The starting design is a 71-residue minibinder that lays its β-sheet and nearby loops against strands and loops of the target, the pyrroloquinoline quinone biosynthesis protein PqqD from Streptomyces.

Target sequence: MNGAPARCWRLRRGVRLGHDPVRRTPVLLHPEGVLLLNETAAAILRVCQDTAGAAEIEDVLAERYDTVDTEEVEAFLAALAARHLLEPVTSAQTSAPGGAGPESGRHCGG

Starting design: SNNYYYVVHEFGKDSYKRAESEKEALEVLKKIAKKKGLELSESYDYDDYSVRVFKDKDGNEKRYFIFPVPR

Backbone model:
Amino acid sequence: MNGAPARCWRLRRGVRLGHDPVRRTPVLLHPEGVLLLNETAAAILRVCQDTAGAAEIEDVLAERYDTVDTEEVEAFLAALAARHLLEPVTSAQTSAPGGAGPESGRHCGG
Amino acid sequence: SNNYYYVVHEFGKDSYKRAESEKEALEVLKKIAKKKGLELSESYDYDDYSVRVFKDKDGNEKRYFIFPVPR
Repeated sequence: MNGAPARCWRLRRGVRLGHDPVRRTPVLLHPEGVLLLNETAAAILRVCQDTAGAAEIEDVLAERYDTVDTEEVEAFLAALAARHLLEPVTSAQTSAPGGAGPESGRHCGG
Repeated sequence: SNNYYYVVHEFGKDSYKRAESEKEALEVLKKIAKKKGLELSESYDYDDYSVRVFKDKDGNEKRYFIFPVPR
């Protein structure tokens, strides 16, 4: 049955993206060290710097890849949340009704 | 008081050191390098972290990340 609330994600406080100039690869800096990232992981987490929903993440990935496996993306996000590197944001901000458009159920942001 | 402390982390190691400021973190790293006989090879400064690359006597690279962590 459908009806689960849309989940948004953001990097936890003290976790940030960086670059390893020696390997020329993206990394994740966090309070206990530096995690090496592959290109796909970095693309996902770059969206999560500003609180991101699944739709926003999938849209970014679809620009770069022919297929996007939403279950793999969600599993990746949950795995990072379990490591305390990423956090779910379950109370999505309600957009002000200043515009005429309806609020998207997958919209995240400040 | 401080809203941040600094981490000095050698890439690939399980442990790290803390410092109370960026200046102190760089001093900690200089002492580590002197004790281990490491020579600074490259320095990279980014907006909110830095990387220092050293070479040991055998020419092996060791790199250190220095970055603030909020309390």

All complexes here are modelled, and the binding outcomes are predicted from them rather than measured. The binder's fifth strand supplies much of the interface: R63 forms a salt bridge with target D20, F65 and F67 meet target L29, and P70 rests against target R13 and G14. Binder H9 and F11 cover target V34.

## Candidate 1: P70Y

The substitution under evaluation is P70Y, and the result is a looser predicted binder than the starting design. Proline ends the fifth strand against target R13 and G14, whereas the tyrosine variant cannot be placed reliably. The compact, rigid ring may suit this loop better.

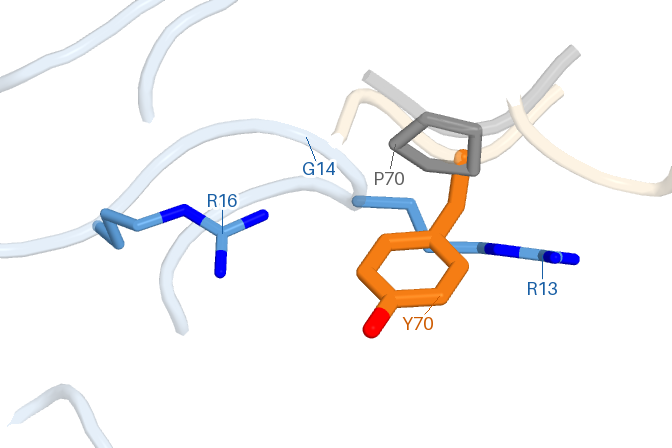
P70Y beside target R13, G14 and R16, with the old side chain gray, the new one orange and target residues blue. Here and below, any dashes link polar atoms that lie close in one sampled model; some don't hold up in repeat predictions, and the text doesn't count them.

## Candidate 2: F67Y

Bearing F67Y, the binder is predicted to bind more strongly. The ring keeps its contacts with target L29 and H30, and the residue gains hydrogen bonds to the backbone of target H30 and G33. The added hydroxyl probably satisfies polar groups that phenylalanine cannot. This becomes the current lead.

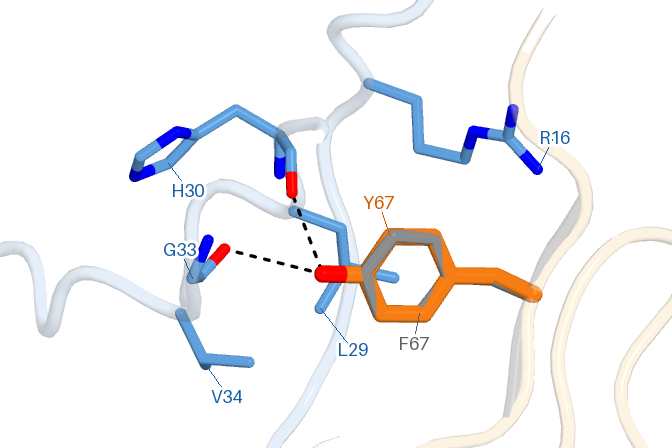
F67Y with target L29, H30, G33 and V34.

## Candidate 3: F65I

In the F65I variant, predicted binding is far weaker than in the current lead. Phenylalanine on the fifth strand spans target D20, L29 and V34; with isoleucine, no dependable arrangement emerges. A shorter, branched side chain presumably cannot cover the same surface, despite being hydrophobic.

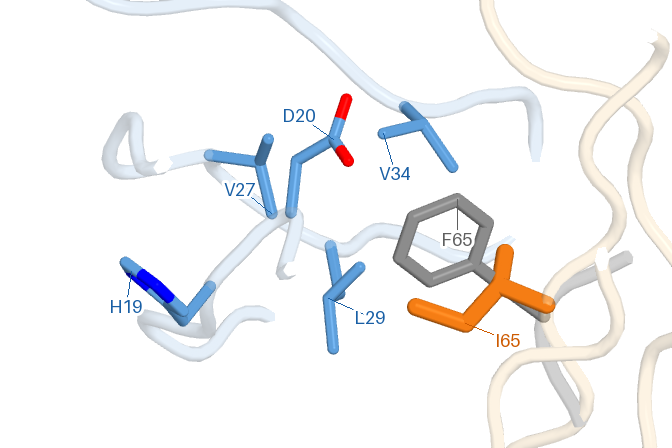
F65I with target H19, D20, V27, L29 and V34.

## Candidate 4: F65H+Y67I+P70W

Given F65H+Y67I+P70W, the binder is expected to bind far worse. Three contact points on the fifth strand change: position 65 becomes more polar, 67 loses its ring and hydroxyl, and 70 grows bulky. The binder's placement is uncertain, and no single substitution can be blamed.

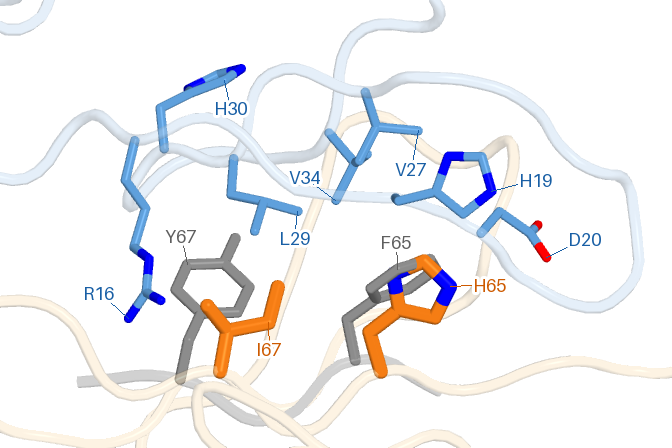
Y67I and F65H with target D20, L29, H30 and V34.

## Candidate 5: F11K+Y44L+Y49F

Here F11K+Y44L+Y49F is evaluated, giving a much looser predicted binder. In the current lead, F11 touches target V34 and L36, Y44 touches target P21, and Y49 hydrogen-bonds to the backbone of target H19. A charge beside a nonpolar patch, a lost ring or a missing hydroxyl could each matter, but the model is too uncertain to show new contacts.

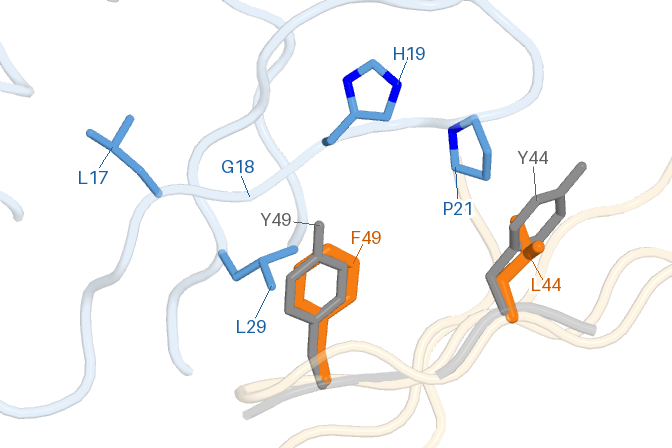
Y49F and Y44L, laid onto the earlier design's pose, with target G18, H19, P21 and L29.

## Candidate 6: V7Y

With V7Y, the binder is expected to bind less strongly. Valine on the first strand has no lasting contact with the target, while tyrosine reaches target P31, and binder D48 gains packing against target R16. These added contacts do not explain the decline.

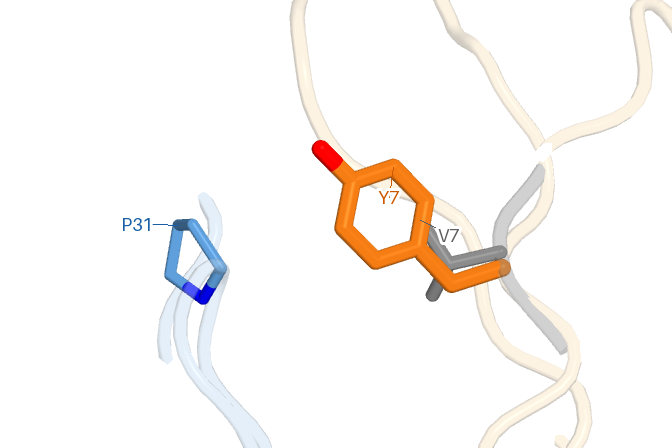
V7Y beside target P31.

## Candidate 7: P70L

In the P70L variant, modelled binding is far weaker than in the current lead. Proline's fit against target R13 and G14 gives way to a complex with no reliable geometry. Nonpolar character alone seems insufficient here.

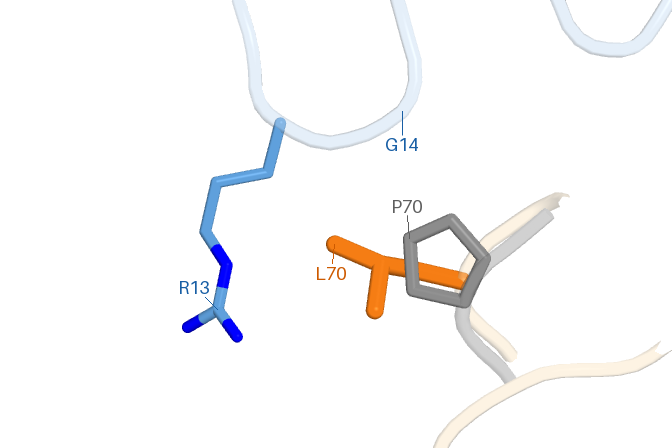
P70L with target R13 and G14.

## Candidate 8: P70Y

If the current lead, which carries Y67, is given P70Y, it is predicted to bind far worse. Again, no trustworthy arrangement replaces the contact with target R13 and G14. Both leucine and tyrosine suggest that proline's small size or backbone constraint matters.

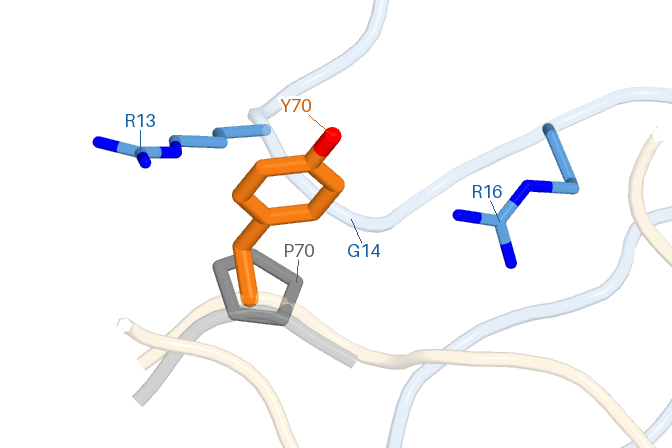
P70Y with target R13, G14 and R16.

## Candidate 9: F11L

The substitution examined is F11L, and it yields a far tighter predicted binder. This loop residue keeps target V34 and L36 and now also touches target D20. Binder Y5 and H9 gain hydrogen bonds to the backbone of target P31 and V34, respectively, although binder P68 loses its packing on target R16. The smaller leucine may let the neighboring strand settle closer. This design, carrying F67Y+F11L, becomes the current lead.

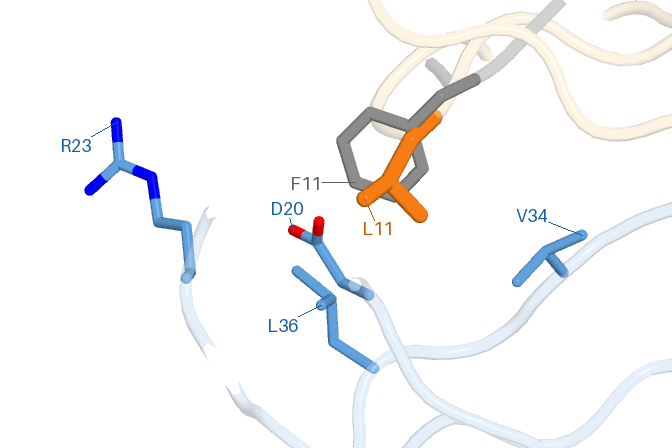
F11L with target D20, R23, V34 and L36.

## Candidate 10: H9N+D14E+E61P

Carrying H9N+D14E+E61P, the binder is predicted to bind much less strongly. H9 lies against target G33 and V34 and hydrogen-bonds to the latter's backbone; asparagine only grazes them. Binder P61 meets target V22, and position 14 stays out of contact. The binder shifts, and its L11 loses target D20 and V34. Either losing histidine or placing proline in a strand could be responsible.

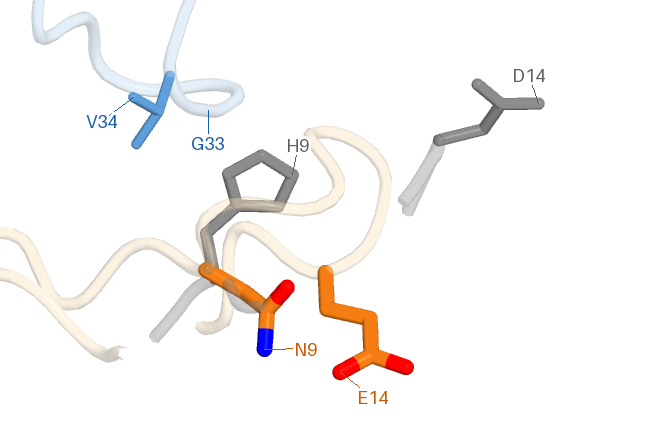
H9N and D14E with target G33 and V34.

## Candidate 11: Y44H

In the Y44H variant, predicted binding is about as strong as in the current lead. Either ring on the third strand rests against target P21, so histidine appears sufficient there. Elsewhere, binder Y67 trades packing on target G33 for R16, and binder Y5 loses its hydrogen bond. The current lead is unchanged.

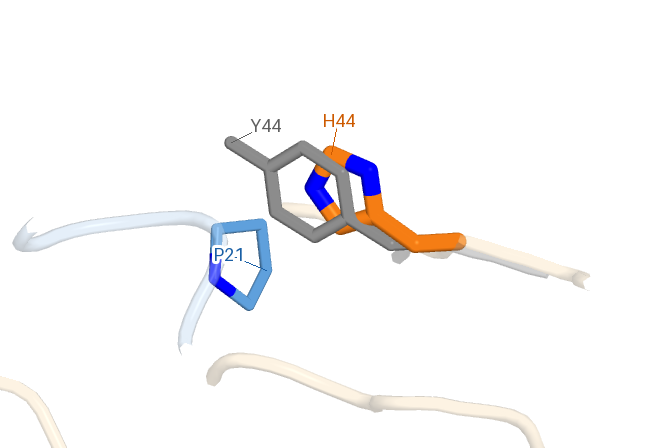
Y44H beside target P21.

## Candidate 12: Y67G

Given Y67G, the binder is expected to bind far worse. Tyrosine contacts target L29, H30, G33 and V34 and hydrogen-bonds to the backbone there. Glycine leaves no side chain for either job, which plausibly explains why the model finds no convincing fit.

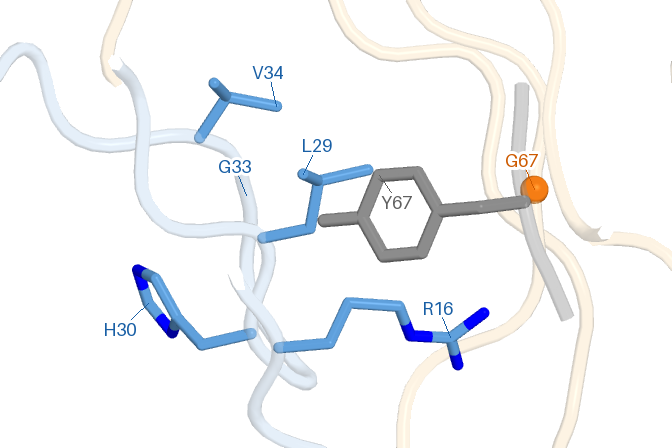
Y67G, laid onto the earlier design's pose, with target L29, H30, G33 and V34.

## Candidate 13: D14E+S21T+V28I

Under evaluation is D14E+S21T+V28I, and the binder is predicted to be about as tight as the current lead. Loop positions 14 and 21 and helix position 28 make no persistent target contact before or after. These conservative substitutions are not kept.

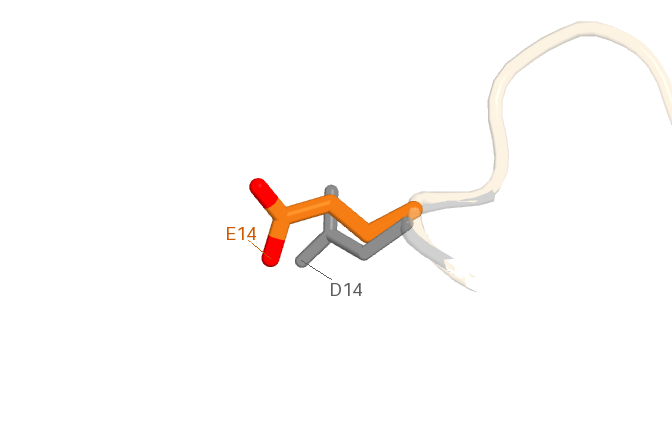
D14E, with no target residue close enough to draw.

## Candidate 14: Y4M

Bearing Y4M, the binder has essentially unchanged predicted affinity. Neither side chain at this first-strand position engages the target consistently in this comparison, and tyrosine stays.

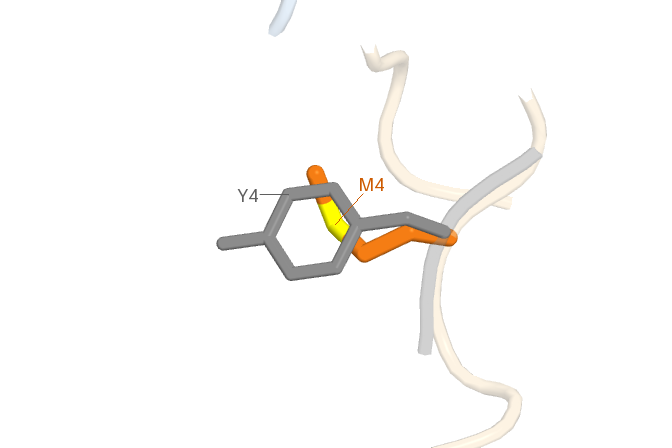
Y4M, with no target residue close enough to draw.

## Candidate 15: Y16K

In the Y16K variant, computed binding roughly matches the current lead. Lysine preserves this loop's contact with target E32 and adds a salt bridge, while binder Y5 loses its hydrogen bond to target P31. The two may offset each other, or the charge pair may gain little over contact with water. The substitution is not kept.

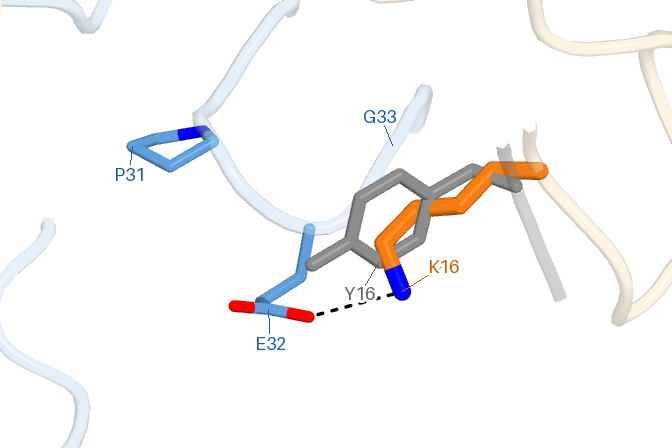
Y16K with target P31, E32 and G33.

## Candidate 16: Y16S+Y44H+R63V

If the binder receives Y16S+Y44H+R63V, it is predicted to bind better. Serine only brushes target E32, where tyrosine packed, and histidine retains target P21. Valine keeps target V22, giving up arginine's salt bridge to target D20 but also removing a positive charge near target R23. Binder E61 and Y67 gain packing on target V22 and R16, respectively, while binder Y5, H9 and Y46 lose hydrogen bonds.

Relief of charge repulsion is a plausible contributor. Y44H alone makes little difference, but neither Y16S nor R63V is isolated, so the credit belongs to the combination. All three pass into the current lead.

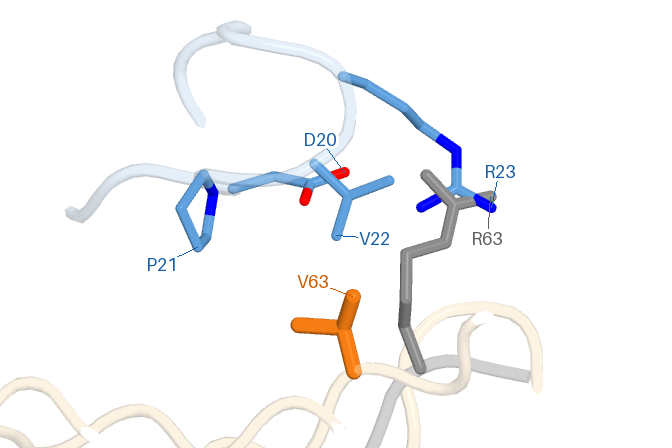
R63V with target D20, P21, V22 and R23.

## Candidate 17: H9D+D14E+D47E

The combination tested is H9D+D14E+D47E, and the result is a far looser predicted binder. Aspartate scarcely reaches target G33 and V34, which histidine covers. The binder shifts, and its L11 loses target D20, V34 and L36. Loop positions 14 and 47 have no stable target contact before or after, making H9D the likeliest cause, though it is not tested alone.

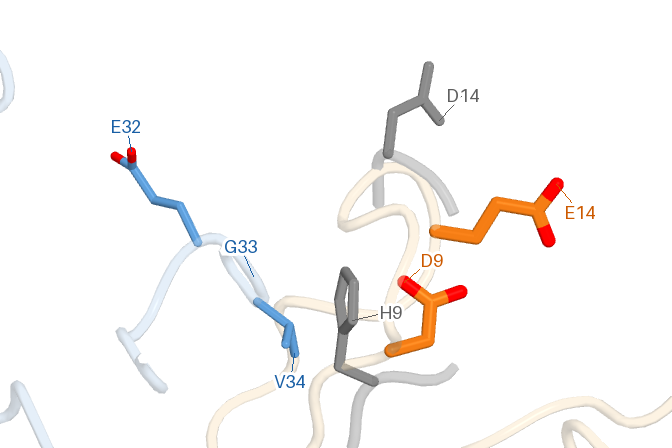
H9D and D14E with target E32, G33 and V34.

## The final design

The best design overall is candidate 16, carrying F11L+Y16S+Y44H+R63V+F67Y. It is predicted to bind far better than the starting design, and its interface is modelled with confidence.

Final sequence: SNNYYYVVHELGKDSSKRAESEKEALEVLKKIAKKKGLELSESHDYDDYSVRVFKDKDGNEKVYFIYPVPR

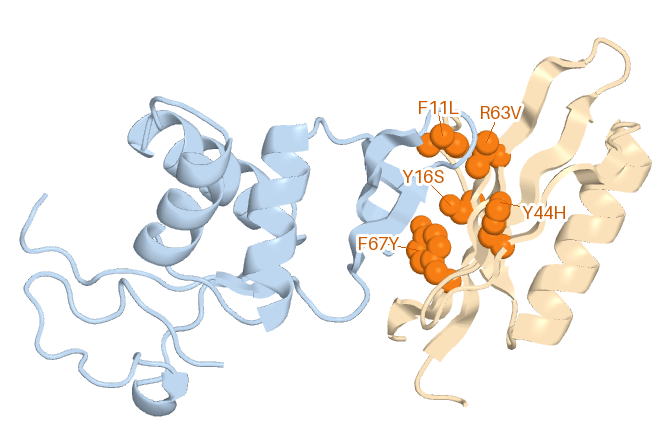
The final complex, with the target pale blue, the binder pale orange and side chains that differ from the start as orange spheres.

## What the target wants

The predictions favor an aromatic center over target L29: phenylalanine at binder position 65, and tyrosine at 67 to reach the backbone of target H30 and G33. They prefer leucine to phenylalanine at binder position 11, against target V34 and L36, and proline at 70, beside target R13 and G14. Evidence from combined substitutions also supports keeping binder H9 and Y49, and placing a small nonpolar residue at 63, by target V22. Binder positions 16 and 44 are more tolerant.

The changes to avoid are removing the rings at binder positions 65 or 67, enlarging position 70 and, probably, putting a short polar or acidic residue at 9. An extra contact or salt bridge does not by itself ensure stronger predicted binding.